# Recognizing a Helix-Turn-Helix Protein with a Nanobody: A Case Study

## The target and its site

The target is a helix-turn-helix protein from Bacillales, or perhaps one domain of it. Proteins of this fold commonly bind DNA.

Target sequence: MFGLGKPRSKFGKWLDKKGIKQQWVAEKSKVSRGTISQLAIDDSRSPTYKNAVKLIKVLREIDPSIRADQFWDI

The binder is a nanobody, a single antibody domain that recognizes its target mainly through three loops, CDR1 to CDR3. Residues are numbered sequentially along each chain, not by an antibody scheme.

Starting design: QVQLQESGGGLVQAGGSLRLSCAASGQTSSLKARGWFRQAPGKEREFVALILSRNGKTYYADSVQGRFTISRDNAETTVYLQMNSLKPEDTAVYYCAAIRSALLFLEEYWTYWGQGTQVTVSS

The two are predicted to dock like this:
């Protein structure tokens, strides 16, 4: 169960809608679980470039239409 | 339909500084980001820095964080890379690049590239 009862960023809401666990994202992207948790609750947080690369590549395996501007202010 | 031209490369001693410039012409108003990549001999091209057109937010590779600064002029035609505390490992051809789409974290989607300028840092 992803993040029920916690505030959710756009990124967090997308994971919840798709039924994707944050732990799974951490394992596939090699981005720390703590970083993913922070991104999933706070729209004002942006990833570092290195982490954004890792995350976007994983999310696009699920949905090839994913763009960073769906989640982060770019 | 965007042309990018780098300038400012050269030979510099370790610890020194250089400023690179990237002039843009053509249909630049819809660019999402402008940035710098570099390629050392025998290595893959790597990200250095970018600046977002919308809000001027900057991103840096870990290897240059705190030493390099990307900026732009008020007319938005020129993007700069101020390189301080240069190390021999910074020796590379530096490329200015630009992208129109929000796929800016995927290097293969950057569509406009300059011809490159050599930076050589001697010990």
């Amino acid at each position: 169960m992803f993040g029920l009862g916690k505030p959710r960023s756009k990124f967090g809401k997308w994971l919840d809608k798709k039924g994707i666990k944050q732990q799974w994202v951490a394992e596939k992207s090699k981005v720390s679980r703590g970083t993913i948790s922070q991104l999933a609750i706070d729209d004002s947080r942006s990833p570092t470039y290195k982490n954004a690369v890792k995350l976007i590549k994983v999310l696009r395996e699920i949905d090839p239409s994913i763009r960073a501007d769906q989640f982060w202010d770019i | 339909q965007v042309q990018l031209q780098e300038s400012g490369g050269g030979l510099v001693q370790a610890g020194g500084s250089l400023r690179l410039s990237c002039a843009a012409s053509g249909q630049t108003s819809s660019l999402k980001a402008r940035g710098w990549f570099r390629q050392a001999p025998g290595k893959e091209r790597e990200f250095v820095a970018l600046i977002l057109s919308r809000n001027g937010k900057t991103y840096y590779a870990d290897s240059v964080q705190g030493r390099f600064t990307i900026s732009r002029d008020n007319a938005e035609t020129t993007v700069y890379l101020q390189m301080n505390s240069l190390k021999p490992e910074d020796t590379a051809v530096y490329y200015c690049a630009a992208i129109r789409s929000a796929l800016l974290f995927l290097e293969e989607y950057w569509t406009y590239w300059g011809q490159g300028t050599q930076v050589t840092v001697s010990s």

The site combines a greasy patch with charged surroundings. Target residues Y49, A52, V53 and I56 lie on a helix beside the basic K50, K57 and R60. Nearby, A68 and D69 are helical, while S46, R67, D73 and I74 sit in loops.

In the starting design, binder residue F105 in CDR3 packed on Y49, A52, V53 and A68, and its neighbour L106 covered I56, K57 and R60. L103 lay on R67 and A102 on R67 and D69, while Y109 hydrogen-bonded to R60. I74 was held between L104 of CDR3 and L52 of CDR2. Elsewhere in CDR2, R54 formed a salt bridge with D73, K57 a hydrogen bond to S46, and L50 and Y59 packed on Y49. The framework added F47, also on Y49, and D62, paired with K50.

Every structure and outcome below was computed, not measured; whether any of these designs truly binds is unknown.

## The tip of CDR3 and the I74 contact

The first variant combined L103->Y, L104->M and F105->Y. It was predicted to impair binding severely, so the start remained the best design so far. The contacts with R67, I74 and the patch around Y49 were all replaced by uncertain placements. Tyrosine at 105 adds a polar hydroxyl where phenylalanine met mostly apolar surface, a possible problem, but the three substitutions cannot be separated.

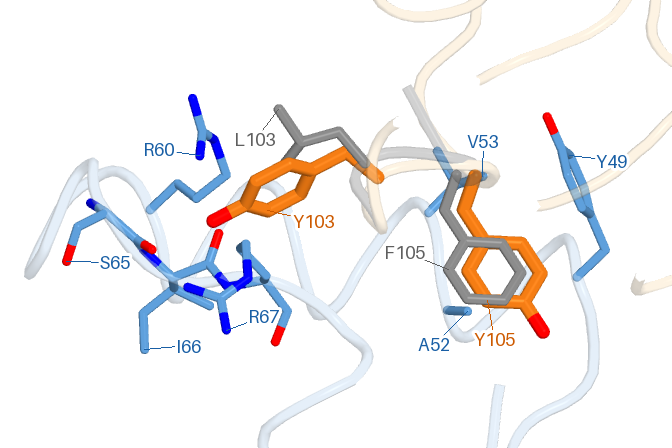
F105->Y and L103->Y laid onto the earlier design's pose, near target residues Y49, A52, V53, R60, S65, I66 and R67; old side chains are gray, new ones orange and target residues blue. Here and below, any dashes link polar atoms that lie close in one sampled model; the text follows the consensus of the predictions, so the two can differ.

Next came a single substitution, L104->W. This too was predicted to impair binding severely, and the start was kept. Leucine had packed on I74; the model could not place tryptophan reliably. Its much larger ring system may simply have been too bulky here.

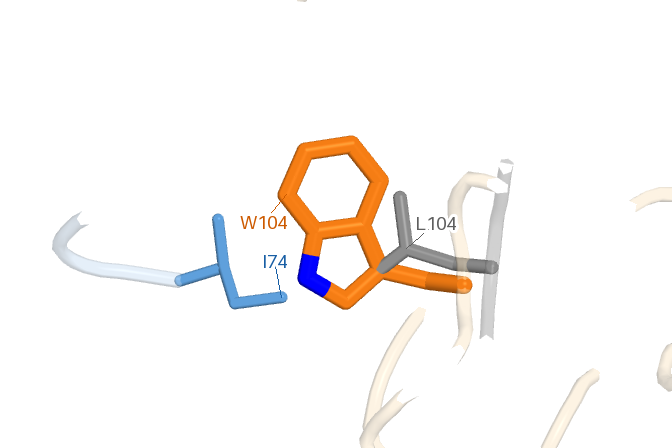
L104->W laid onto the earlier design's pose, near target residue I74.

L104->F was tried alone on the same starting design. Binding was again predicted to be severely impaired, leaving the start in place. Yet phenylalanine still packed on I74, and R54 gained a hydrogen bond to that residue's backbone. The contacts therefore do not explain the result.

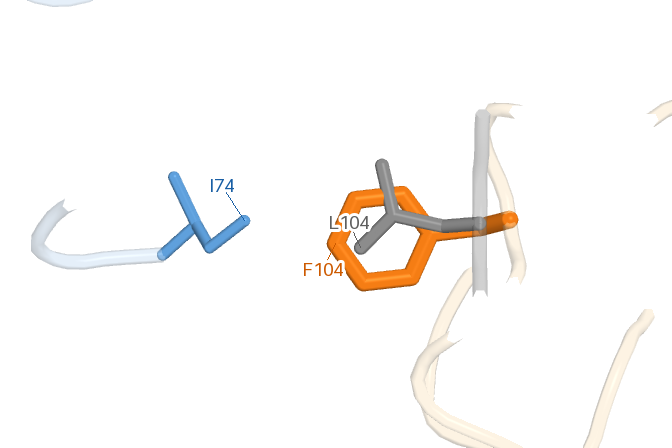
L104->F beside target residue I74.

At the small end of the range, L104->A was also predicted to impair binding severely, and was not carried forward. The leucine contact with I74 gave way to a side chain without a dependable position. Alanine offers much less apolar surface, which probably left I74 poorly covered.

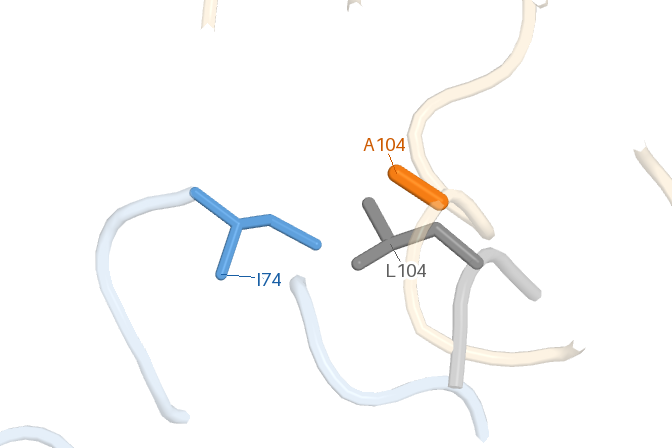
L104->A beside target residue I74.

## CDR2 and CDR3 around I74

One variant changed both loops at once, with L50->A, L52->V and L104->G. It was predicted to impair binding severely, and the start stood. L50 had packed on Y49, and L52 and L104 on I74; none of the replacements was confidently placed. All three substitutions removed apolar bulk, a likely handicap, though their shares are unknown.

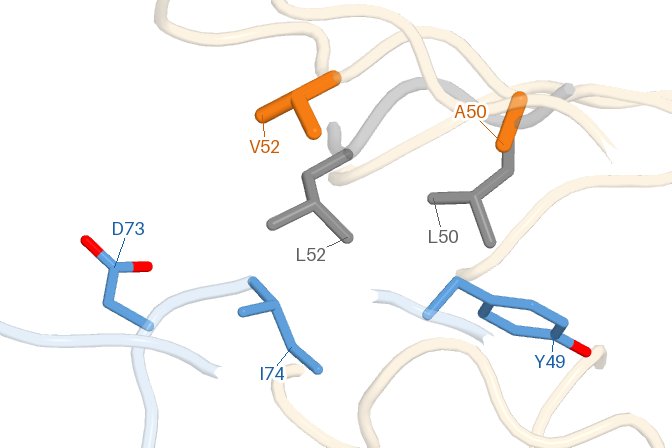
L52->V and L50->A near target residues Y49, D73 and I74.

Another joined K57->R, I99->A and L104->V. Severe impairment of binding was predicted once more, and the start was retained. K57 had hydrogen-bonded to S46 and L104 had packed on I74, whereas I99 had no steady contact to lose. Arginine keeps lysine's positive charge, so charge offers no explanation, and the uncertain placements do not single out a culprit.

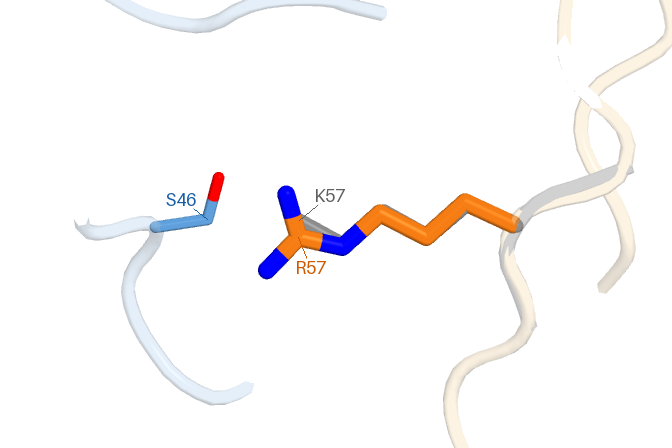
K57->R laid onto the earlier design's pose, near target residue S46.

## The aromatic and aliphatic core of CDR3

L103->Q, F105->Y and L106->F were then introduced together. The trio was predicted to impair binding severely, and the start remained the reference. The original residues had covered R67, the Y49 patch, and the I56, K57 and R60 surface respectively; the model was unsure of all three newcomers. The polar additions at 103 and 105 may have suited their surroundings poorly, but the combination hides which change mattered.

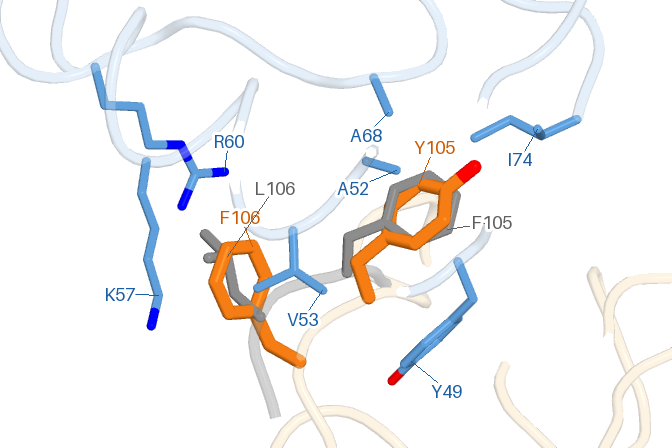
F105->Y and L106->F near target residues Y49, A52, V53, K57, R60, A68 and I74.

The same loop next received A102->H, L104->Y and F105->H. This variant was predicted to impair binding severely and was set aside. A102 had touched R67 and D69, L104 had packed on I74, and F105 had filled the apolar patch; no replacement settled into a trustworthy position. Histidine is more polar than phenylalanine, perhaps a poor exchange at 105.

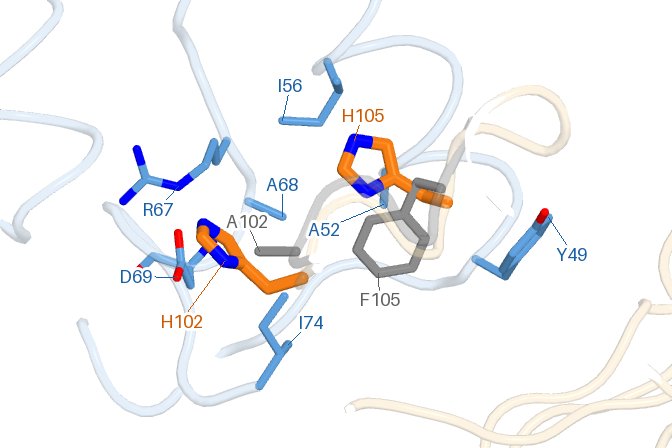
F105->H and A102->H laid onto the earlier design's pose, near target residues Y49, A52, I56, R67, A68, D69 and I74.

L103->N, L104->V and Y109->Q formed the next set. Together they were predicted to improve binding, and this variant became the best design so far. N103 kept its predecessor's packing on R67 and added a hydrogen bond to the backbone of A68. V104 still packed on I74, as F105 now did too, and R54 bonded to the I74 backbone. In exchange, Q109 kept only a slight contact with R60 in place of tyrosine's hydrogen bond. Asparagine's polar side chain can make a bond that leucine cannot, a plausible benefit, but the credit belongs to the set.

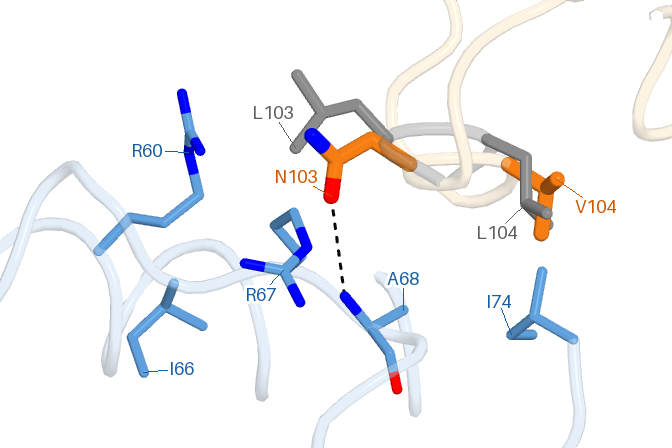
L103->N and L104->V near target residues R60, I66, R67, A68 and I74.

## CDR2 and the acidic end of the site

On that new background, L52->G was made alone. It was predicted to improve binding, and it was carried forward with the three earlier substitutions. Leucine had packed on I74, which glycine only grazed. K57 now packed on I74 and D73, and Y59 hydrogen-bonded to the D73 backbone. The R54 bond to the I74 backbone and the D62 salt bridge with K50 disappeared. Removing the leucine side chain may have made room for K57, whose positive charge suits D73.

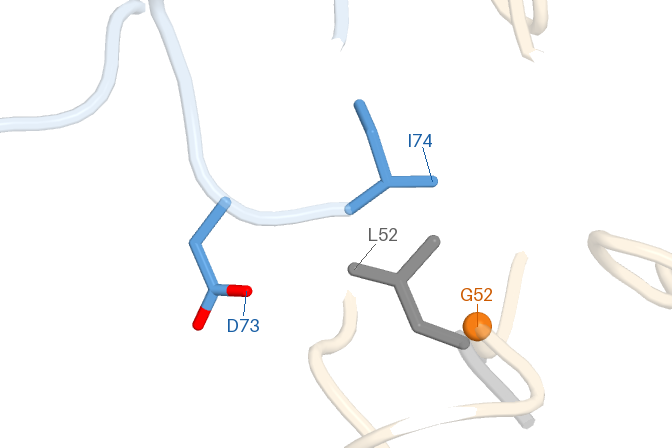
L52->G near target residues D73 and I74.

V104->A followed as a single change. It was predicted to impair binding plainly, so V104 was kept. Valine had packed on I74, while alanine made only marginal contact with I74 and Y49. The smaller side chain probably covered too little apolar surface.

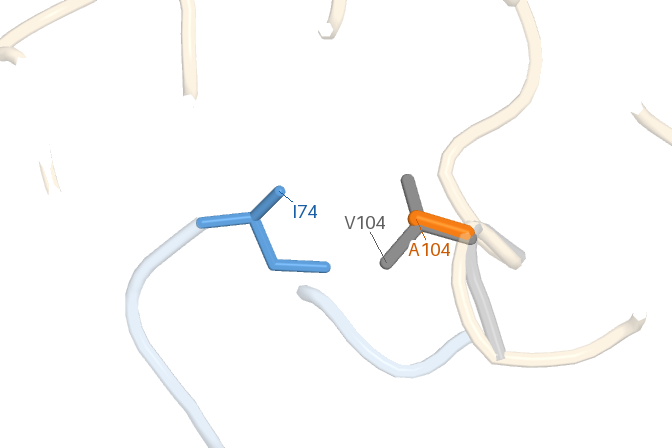
V104->A beside target residue I74.

K57->D, also alone, was predicted to impair binding plainly, and the lysine stayed. The aspartate remained against D73 and I74 but lost the hydrogen bond to S46, and N55 lost its own bond to D73. Two negative charges close together probably repelled each other.

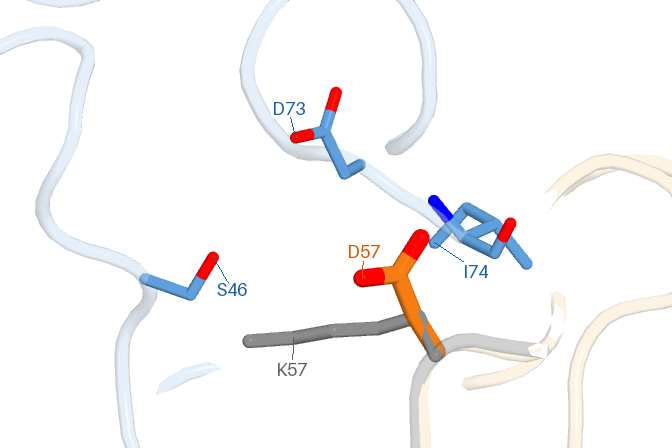
K57->D near target residues S46, D73 and I74.

## N103 and its neighbours

N103->T, F105->I and L106->W were combined in one variant. It was predicted to impair binding severely and did not replace the best design so far. N103 had by then gained a second hydrogen bond, to the backbone of I66, alongside those with A68 and R67. That network, and the packing of F105 and L106, gave way to poorly defined positions. Isoleucine lacks the aromatic ring of phenylalanine, and tryptophan is far bulkier than leucine; either could have contributed.

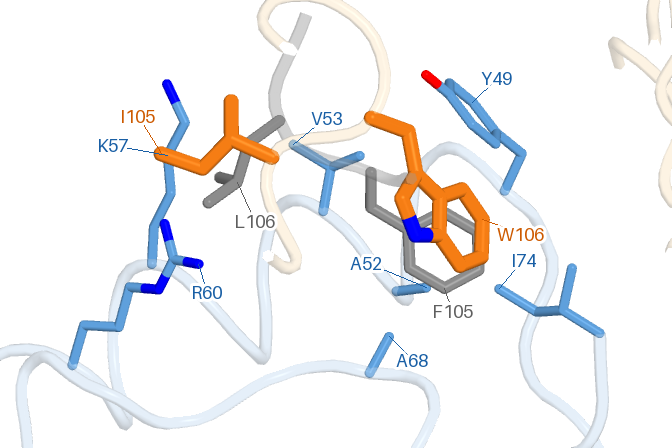
L106->W and F105->I near target residues Y49, A52, V53, K57, R60, A68 and I74.

N103->D tested the position by itself. It was predicted to impair binding plainly, and the asparagine was retained. Aspartate kept the hydrogen bond to the A68 backbone but lost that to I66 and the packing on R67. A102 left D69, although K32 gained a salt bridge with it. The losses seem to have outweighed that gain.

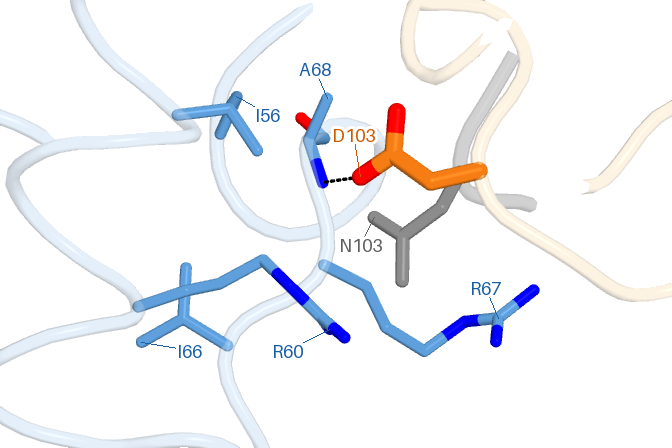
N103->D near target residues I56, R60, I66, R67 and A68.

V104->L restored the starting residue at that position. The reversal was predicted to impair binding plainly, so valine stayed. Leucine still packed on I74, but N103 lost its contacts with I66, R67 and A68. The larger side chain may have fitted less well beside N103.

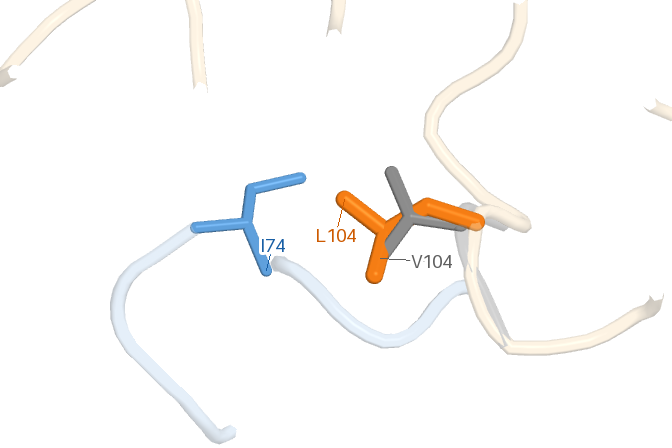
V104->L beside target residue I74.

## The wider interface

Y59->E, V104->T and L106->V were made together. Binding was predicted to be severely impaired, and the best design so far did not change. Y59 had packed on S46 and Y49 and bonded to the D73 backbone; V104 and L106 had supplied apolar packing. None of the new side chains was placed with confidence. Glutamate brings a negative charge towards D73, an unfavourable pairing, though the other changes may matter as much.

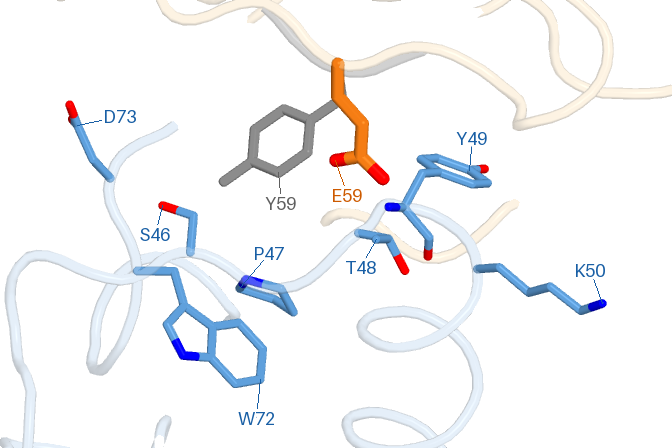
Y59->E laid onto the earlier design's pose, near target residues S46, P47, T48, Y49, K50, W72 and D73.

R54->M, N103->V and L106->E were the next combination. It was predicted to impair binding severely and was dropped. E106 formed a salt bridge with R60, but uncharged M54 could not keep the one with D73, V103 made only a faint contact with R60, and N55 lost its bond to D73. One new charge pair apparently did not repay these losses.

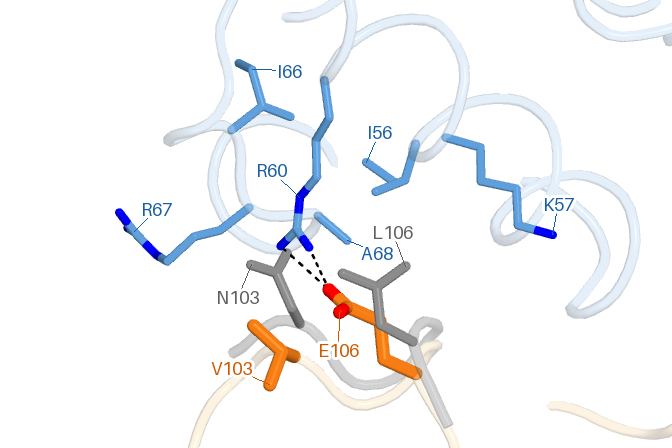
L106->E and N103->V near target residues I56, K57, R60, I66, R67 and A68.

L50->F was predicted to leave binding about the same, and the best design so far was kept. Phenylalanine packed on Y49 as leucine had, consistent with a shared apolar role. N103 nevertheless lost its contacts with I66, R67 and A68, so their absence in a model does not always signal weaker predicted binding.

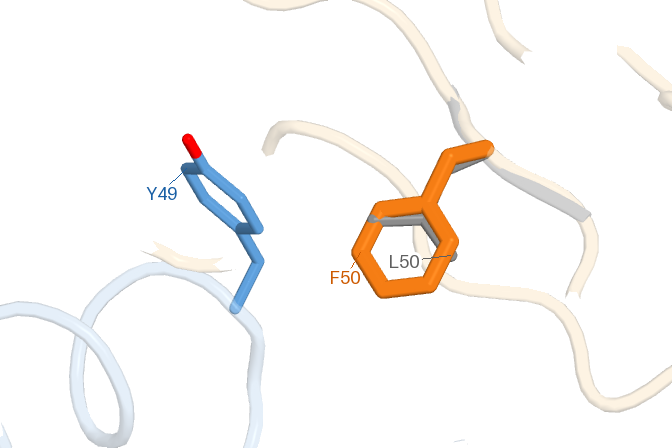
L50->F beside target residue Y49.

K32->R, N55->V and L106->I were predicted, as a group, to make no clear difference to binding, and none was adopted. R32 gained a salt bridge with D69, and I106 still packed on I56 and R60. Against this, V55 lost the hydrogen bond to D73, K57 lost its bond to S46, and N103 let go of I66 and R67. Gains and losses may have balanced.

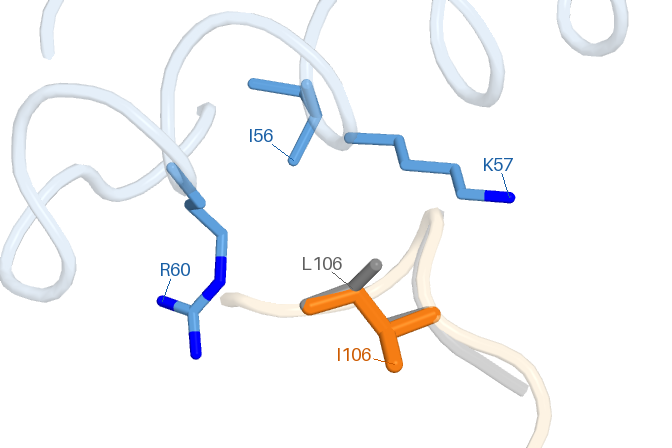
L106->I near target residues I56, K57 and R60.

## The resulting design

The best design overall carried L52->G, L103->N, L104->V and Y109->Q, and was predicted to bind far better than the start.

Final design: QVQLQESGGGLVQAGGSLRLSCAASGQTSSLKARGWFRQAPGKEREFVALIGSRNGKTYYADSVQGRFTISRDNAETTVYLQMNSLKPEDTAVYYCAAIRSANVFLEEQWTYWGQGTQVTVSS

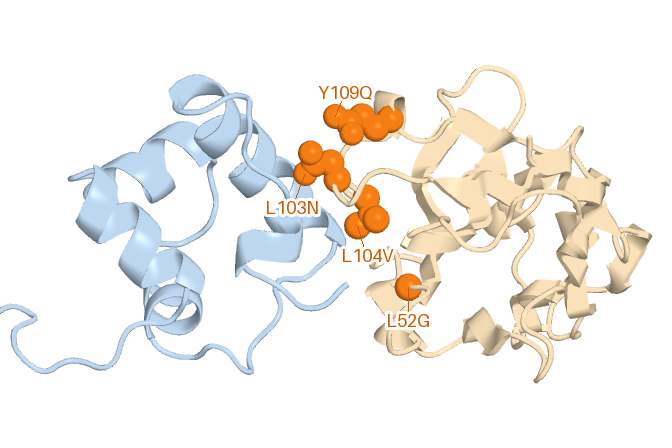
The whole final complex, with the target pale blue, the binder pale orange and the side chains that differ from the start shown as orange spheres.

## What this target wants from a binder

The predictions favor an apolar CDR3 core. F105 fills the patch formed by Y49, A52, V53, A68 and I74; every variant that replaced it fared badly, but always alongside other changes. L106 covers I56, K57 and R60. Isoleucine appeared tolerable there, while phenylalanine, tryptophan, valine and glutamate occurred only in failing combinations.

Position 104 needs a modest apolar side chain against I74. In the improved design, valine was favored over both alanine and leucine. At 103, asparagine was favored over aspartate, and its hydrogen bonds to the I66 and A68 backbones offer a plausible reason.

In CDR2, glycine at 52 was favored over leucine. K57 should stay positive rather than acidic near D73, and R54 offers a second positive partner, though its loss was never tested alone. Position 50 accepts leucine or phenylalanine against Y49, and Y59 is worth keeping, with the same caution about combined changes.

What the predictions advise against is acidic side chains facing D73, shrinking the contact with I74, and bulky aromatics at 104. They also caution that a preserved contact, or a new salt bridge, does not guarantee a better design.